Scientist: I want to understand what makes a small helical protein a better predicted binder of a bacterial xanthine phosphoribosyltransferase, an enzyme that salvages purine bases. What does our binder cover?

Colleague: It covers one face of the enzyme, made of a helix, a neighboring strand and the loops around them. That surface mixes basic side chains, acidic ones and a small nonpolar patch, so a binder has to match charges and also bury some greasy surface. Keep in mind that the structures and binding outcomes we discuss all come from a structure prediction model, not from measurements.

Scientist: Here are the two sequences, each numbered from its first residue.
Target, xanthine phosphoribosyltransferase: MSYNAEKYVTWDEIQGRCLELARQILQTGKTYKKILVITRGGMFPAGILARELDIRHIETVCIDTYDTQTRKEPVLLKTPAVDYTQDVLVVDDLVDTGATLKMLRSMLQDSLVVTIFAKPEGEALVDLYHEKIAQNVWVRFPWDTYRQYVKPLAHEARGDGRD
Starting binder, 79 residues: MSAFLLEHFGSEEDVEFAFNKQFGKVLRKNGLNPDDPETKKQMRQIFADFADSDEPIDSDEDFIAAVRARAQAFVEANR

This is the structural model for those sequences.
């Protein structure tokens, strides 16, 4: 098994996979009235799902990452209103270890959690996903600049010293 | 509760969250609604019995299989 296997995903592929997710969501037979987006990665599939499912009530939960010498921990930056407990569709791009979903568990109890991709360590925490991938695969999403990571333009535009 | 599950998921609450997702997946495939209040009440009891059981759970696959077996039994009882 390779150490740094990568999977490159195009915008066209995202569109197609999200249309299939929307079909799966409709096949549950339940109408979801609200979307909760796990930012930032969830913003991209959520836009497609919101349009295709005709959902206009969209809220975010804002997550960042706190680095330690041994691992990264999710950090909650913002939560939605407390009444996000029923008929909520929760959207992220990928579930890896499931750490973010575990942190948000109390607000996700009555939700349908969907992702484009799921890795084995987090798979049990999602309701629907388009494709299961191996734990050691690095998914390169088109919003992270196709084929390789490129730093945010804001870091370049300031002409600052590099971190 | 299985030591593997507590280590893998982190807490009994996280195990229950995963249990309910996998249980619900089976219910939806069989035309049942896991969000129905009476069904949720029954699922809590089934989870409690699962959490108290001595069934060996040593992997993600064991967990998913154990949950699916219970969900399928529930489906059969509600035909």

Colleague: That binder is the first parent. Its second helix makes most of the contacts, with F17 lying along the target's R105, L108, Q109 and L125, and K21 pairing with the target's D127. We replace the parent only when a change is predicted to improve it.

Scientist: Start with E13A, on helix 2. E13 rests against the target's R105. Does E13A strengthen the binding?

Colleague: No, predicted binding stays about the same, so the parent stays. A13 only grazes R105. The lost contact was probably worth little, perhaps because it lies along a long, flexible side chain.

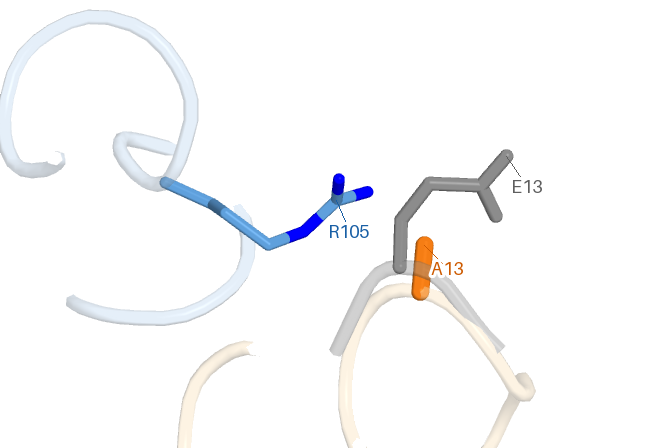
Close-up of E13A, with the old side chain gray, the new one orange and the target's R105 blue. The close-ups each come from a single predicted structure, whose polar contacts are dashed; the text follows the consensus of the predictions, so the two can differ.

Scientist: Same position, but E13Q, which drops the charge and keeps the length. I need a binder at least as good as the parent. Does it clear that bar?

Colleague: Yes, it matches the parent in the predictions, without replacing it. Q13 still lies against the target's R105. Since A13 and Q13 both come out level, the negative charge at 13 seems to matter little.

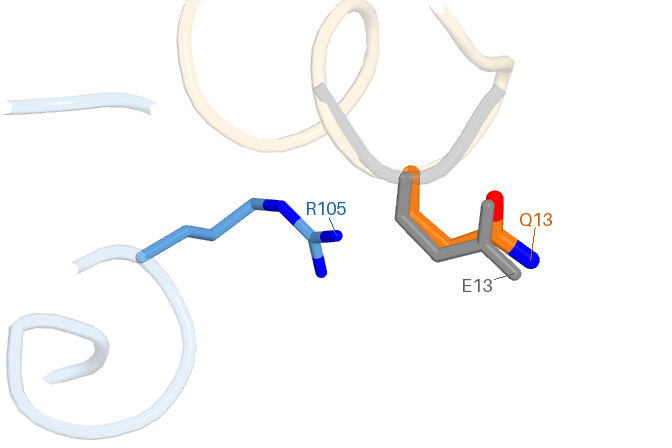
Close-up of E13Q beside the target's R105.

Scientist: Now D14Q, one residue along. D14 touches the target's K102 and R105 and forms a salt bridge with R105. Is the variant a tighter or a looser binder?

Colleague: Neither; its predicted affinity matches the parent's, which we keep. Q14 hydrogen-bonds to R105 and to the backbone of K102, while F9's backbone bond to K102 and E13's contact with R105 disappear. The new hydrogen bonds may make up for the lost salt bridge.

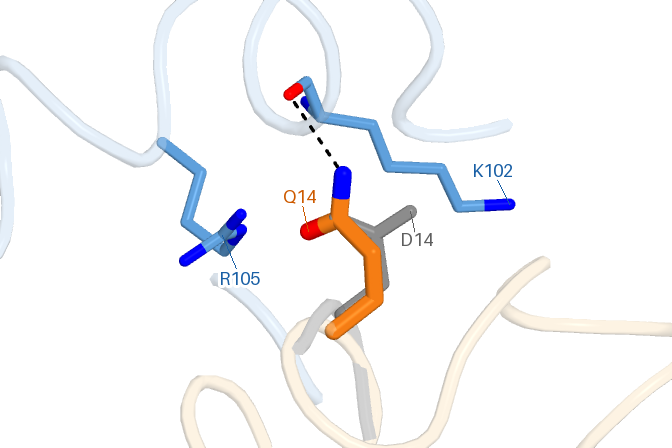
Close-up of D14Q with the target's K102 and R105.

Scientist: This trial has two changes, D14E and D60E. D14 has the contacts we just covered, and D60, on helix 4, only grazes the target's P120. Does the pair strengthen binding?

Colleague: No, binding is predicted to get weaker, and the parent stands. E14 keeps the salt bridge with R105 but no longer rests against it. E60 hydrogen-bonds to the backbone of the target's A124, yet sits close to E123, another acid. That repulsion may contribute, but the trial can't say which change costs more.

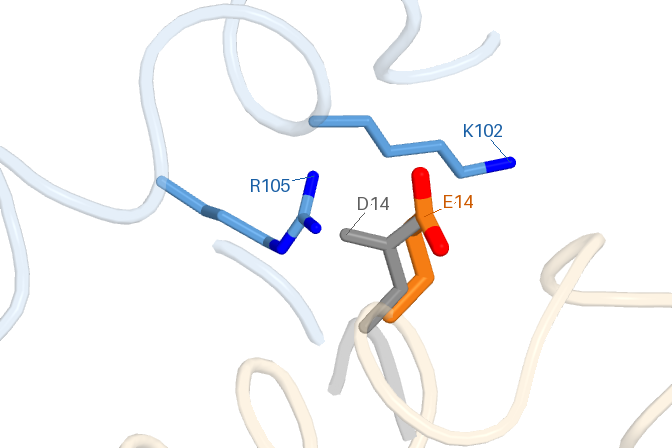
Close-up of D14E with the target's K102 and R105.

Scientist: Another pair, D35V and S53A, both in loops. D35 forms a salt bridge with the target's K30, and S53 has no steady contact. Does this variant at least equal the parent?

Colleague: Yes, and it is predicted to surpass it, so it becomes the new parent. V35 gives up the salt bridge and rests against the target's D110. Elsewhere, F17 gains contact with L101 and R28 with L112. Removing an acid near D110 may ease a repulsion, though the two changes were never separated.

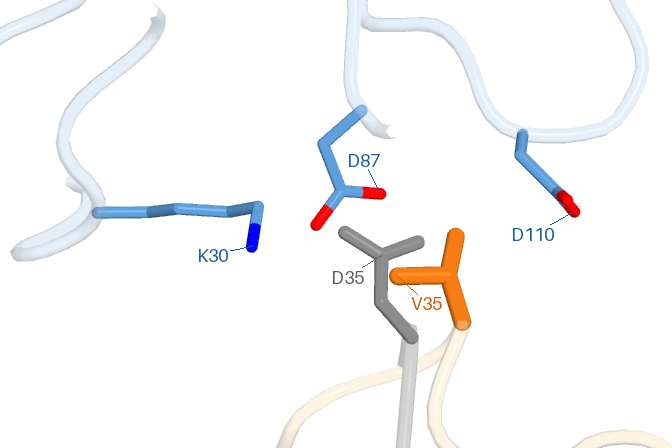
Close-up of D35V with the target's K30, D87 and D110.

Scientist: On to Q22P, in the middle of helix 2. Q22 lies against the target's A124 and hydrogen-bonds to its backbone. Tighter or looser than the parent?

Colleague: Looser, by a large predicted margin, so the change is dropped. P22 still touches A124 but has lost the hydrogen bond. F9 also loses A124 and L125, and F17 loses L101. Proline fits poorly inside a helix, so it probably disturbs the helix as well as the contact.

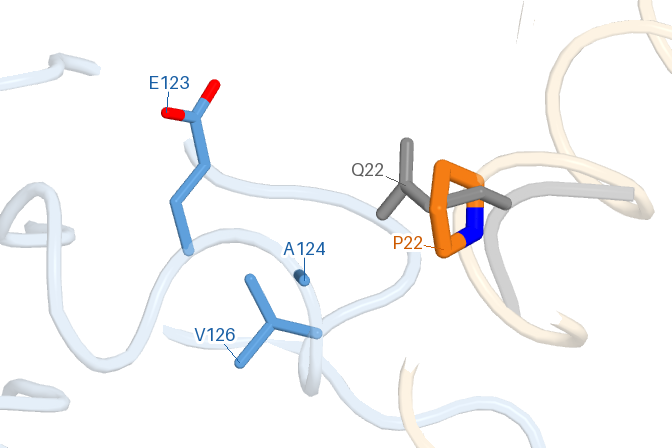
Close-up of Q22P with the target's E123, A124 and V126.

Scientist: Next, K25R together with I64L. K25, on helix 2, brushes the target's V126, D127 and Y129; I64, on helix 4, brushes E123. Does that strengthen binding?

Colleague: No, predicted binding stays about the same, and the parent is unchanged. R25 hydrogen-bonds to the backbone of D127, but L64 has no steady contact and F17 loses L101. Gains and losses may cancel, and the pair doesn't show what either change does alone.

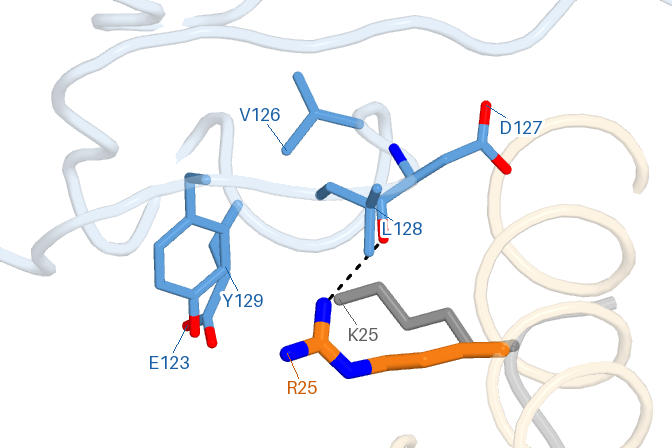
Close-up of K25R with the target's E123, V126, D127, L128 and Y129.

Scientist: Back to position 22 with Q22E, which keeps nearly the same shape but adds a negative charge. Q22 still has its contact and hydrogen bond at A124. Does the variant hold level with the parent?

Colleague: No, it falls far short in the predictions, and the parent stays. E22 just grazes A124 and the hydrogen bond is gone, although K25 gains one to the backbone of V126. The added charge is a likely culprit, with the target's acidic E123 nearby.

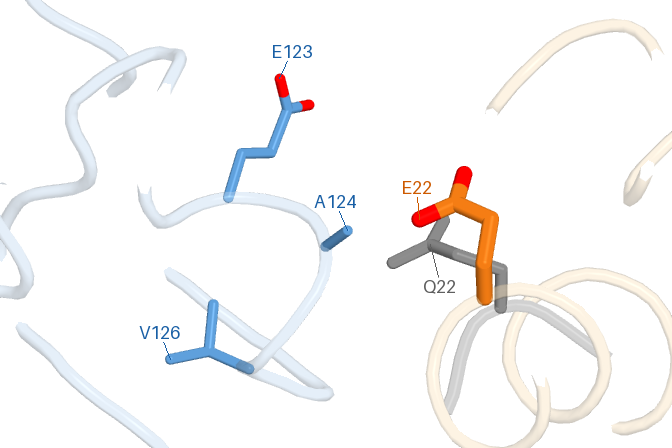
Close-up of Q22E with the target's E123, A124 and V126.

Scientist: K40Q, then, on helix 3. K40 forms a salt bridge with the target's D110. Is the variant tighter or looser?

Colleague: Much looser, according to the model, so K40 remains in the parent. Q40 only brushes D110. F9's backbone bond to K102 goes too, as do F17's contacts with L101 and Q109. Glutamine has no charge to pair with D110, which probably explains at least part of the loss.

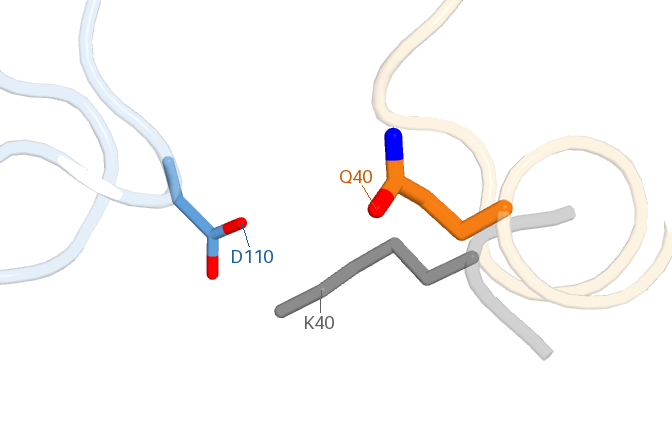
Close-up of K40Q with the target's D110.

Scientist: What about Q22E and K40E together? Q22 holds A124 and K40 pairs with D110, as before. Does the combination strengthen binding?

Colleague: No, predicted binding gets far weaker, and the parent carries on. The model can't settle on a placement for this variant, so there are no new contacts to read. Q22E alone is already predicted to do great harm, and K40E would probably add to it by setting an acid against D110.

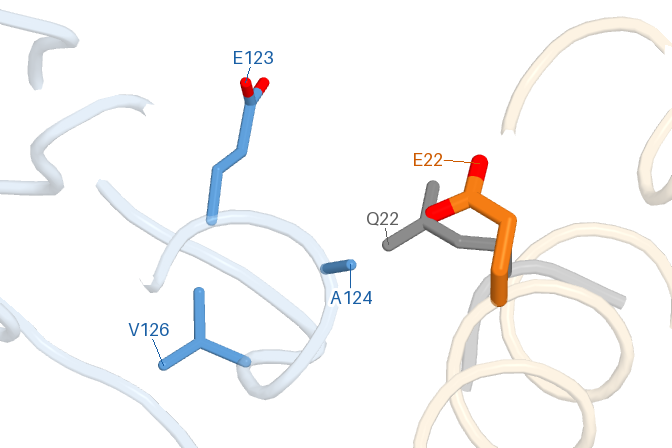
Close-up of Q22E, from the variant that also carries K40E, with the target's E123, A124 and V126.

Scientist: Now H8F, on helix 1. H8 rests against the target's E121, and its backbone hydrogen-bonds to K102. Is the variant at least as good as the parent?

Colleague: Yes, and it is predicted to be better, so H8F joins the parent. F8 keeps the contact with E121, while the backbone bond to K102 is no longer seen. The contacts don't explain the gain. Phenylalanine's greater nonpolar surface may help, but that is a guess.

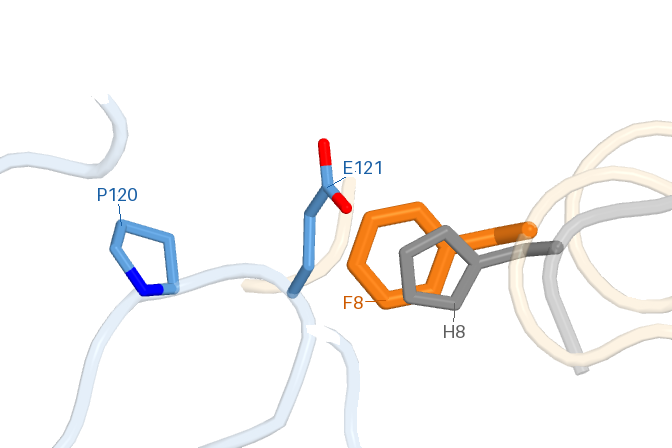
Close-up of H8F with the target's P120 and E121.

Scientist: I64F, on helix 4. I64 only brushes the target's E123. Tighter or looser?

Colleague: Tighter, by prediction, and this variant is now the parent. F64 rests against both E123 and A124. The larger aromatic side chain probably covers surface that isoleucine left exposed.

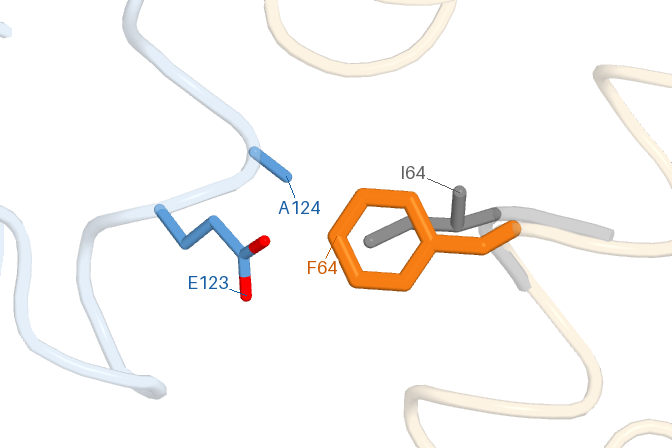
Close-up of I64F with the target's E123 and A124.

Scientist: Two changes on helix 2: F17W and K21M. F17 touches the target's L101, R105, L108, Q109 and L125. K21 forms a salt bridge with D127, rests against L125 and D127, and hydrogen-bonds to the backbones of L108 and S111. Does the pair strengthen binding?

Colleague: No, binding is predicted to be far weaker, so neither change is kept. The model finds no placement it trusts. Methionine can't replace lysine's charge opposite D127, which may be part of the trouble, but this trial can't divide the blame.

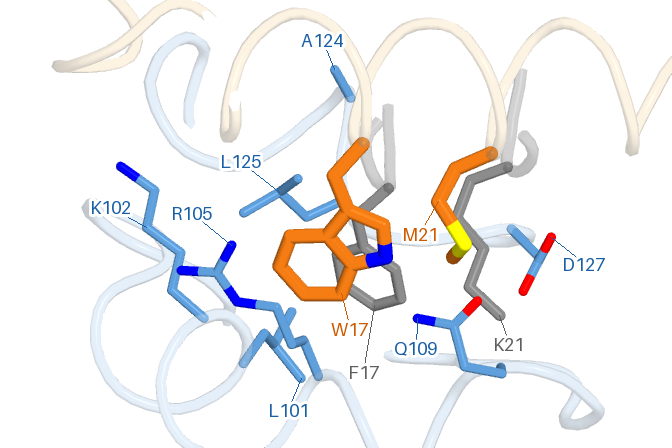
Close-up of F17W and K21M with the target's L101, K102, R105, Q109, A124, L125 and D127.

Scientist: Let's revisit position 13 with E13D, a shorter acid. E13 still rests against R105. Does it clear the parent's bar?

Colleague: Yes, it matches the parent in the predictions, and the parent stays as it is. D13 keeps the contact and adds a salt bridge with R105. D14 already pairs with that arginine, so a second acid may bring little.

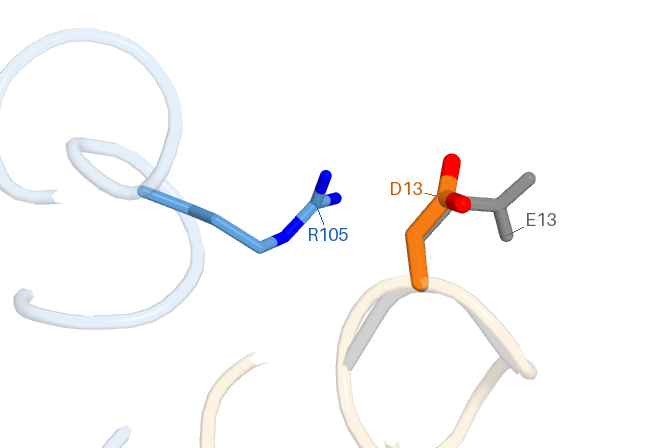
Close-up of E13D with the target's R105.

Scientist: K21R keeps the positive charge in a bulkier group. K21 has the same contacts I listed for the double change. Is K21R tighter or looser?

Colleague: Looser, the model predicts, so lysine stays. R21 keeps the salt bridge and both backbone hydrogen bonds, and adds contacts with S111 and V113, but F17 loses Q109. The contact list looks richer, so it doesn't explain the drop; arginine's bulk may fit less well here.

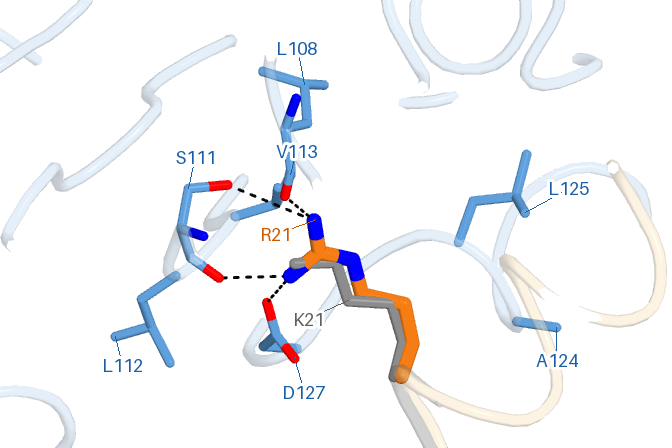
Close-up of K21R with the target's L108, S111, L112, V113, A124, L125 and D127.

Scientist: And K21Y, at the same spot and against those same lysine contacts? Does it strengthen binding?

Colleague: No, it is predicted to weaken binding severely, and the parent is kept. No placement is reliable, so no new contacts can be described. Tyrosine has no positive charge to pair with D127, a likely reason for the loss.

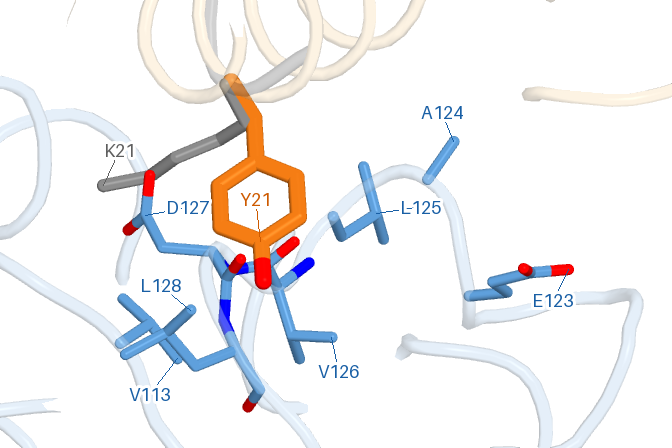
Close-up of K21Y laid onto the earlier design's pose, with the target's V113, E123, A124, L125, V126, D127 and L128.

Scientist: D60V, on helix 4. D60 only grazes the target's P120. Is the variant at least equal to the parent?

Colleague: Yes, it is predicted to be level, and the parent doesn't change. V60 has no steady contact, and Q22 loses a hydrogen bond to the backbone of V126. D60 had little contact to lose, which fits the small effect.

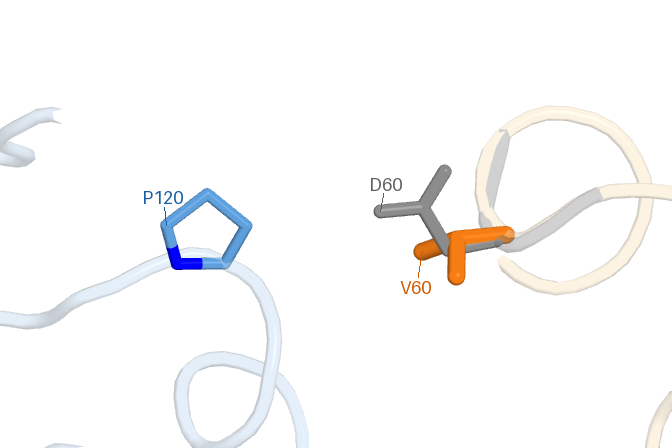
Close-up of D60V with the target's P120.

Scientist: F9D, on helix 1. F9 rests against the target's A124 and L125, and its backbone hydrogen-bonds to K102. Tighter or looser?

Colleague: Far looser, by prediction, so F9 stays. D9 only grazes K102, and the contacts with A124 and L125 are gone. A small charged side chain is a poor substitute for an aromatic one against nonpolar residues.

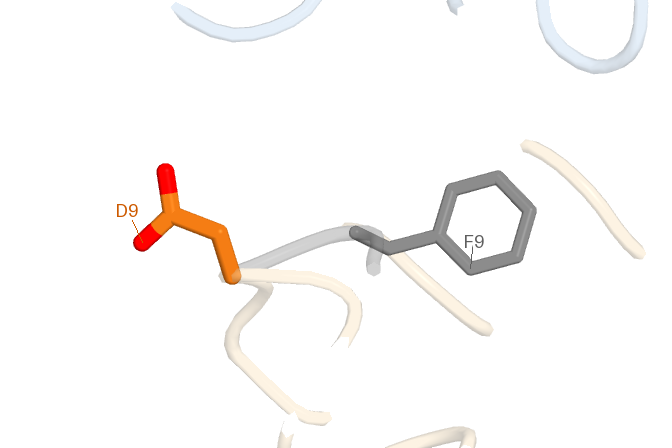
Close-up of F9D, with the old binder laid onto the new pose and no target residue close enough to be drawn.

Scientist: So which design comes out best?

Colleague: The parent that carries D35V, S53A, H8F and I64F. It is predicted to bind far better than the starting design.
Best design: MSAFLLEFFGSEEDVEFAFNKQFGKVLRKNGLNPVDPETKKQMRQIFADFADADEPIDSDEDFFAAVRARAQAFVEANR

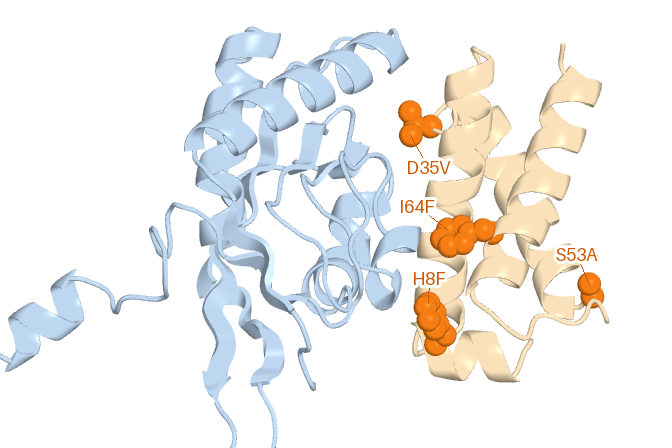
The whole final complex, with the target pale blue, the binder pale orange and the side chains that differ from the start shown as orange spheres.

Scientist: What does this target want from a binder, then?

Colleague: The predictions favor a second helix that keeps lysine at 21, facing D127, and glutamine at 22, bonded to the backbone of A124. Arginine and tyrosine both lose ground at 21, and proline and glutamate both fail badly at 22. Lysine at 40 should stay to pair with D110, since even neutral glutamine is predicted to cost a lot.

Around A124 and L125, the predictions favor nonpolar, aromatic side chains. F9 shouldn't become an acid, and phenylalanine helps at 64. It also helps at 8, beside E121, for less obvious reasons. F17 has the broadest contact, but it was only changed along with K21, so its own importance is likely rather than shown.

Position 13 is forgiving: alanine, glutamine and aspartate all come out level. At 14, aspartate or glutamine serves, while glutamate is doubtful, having been tried only with D60E. Valine at 35 looks favorable, though S53A came with it. Above all, avoid placing new acids near E123 or D110, and avoid giving up the lysines at 21 and 40 that answer the target's own acids.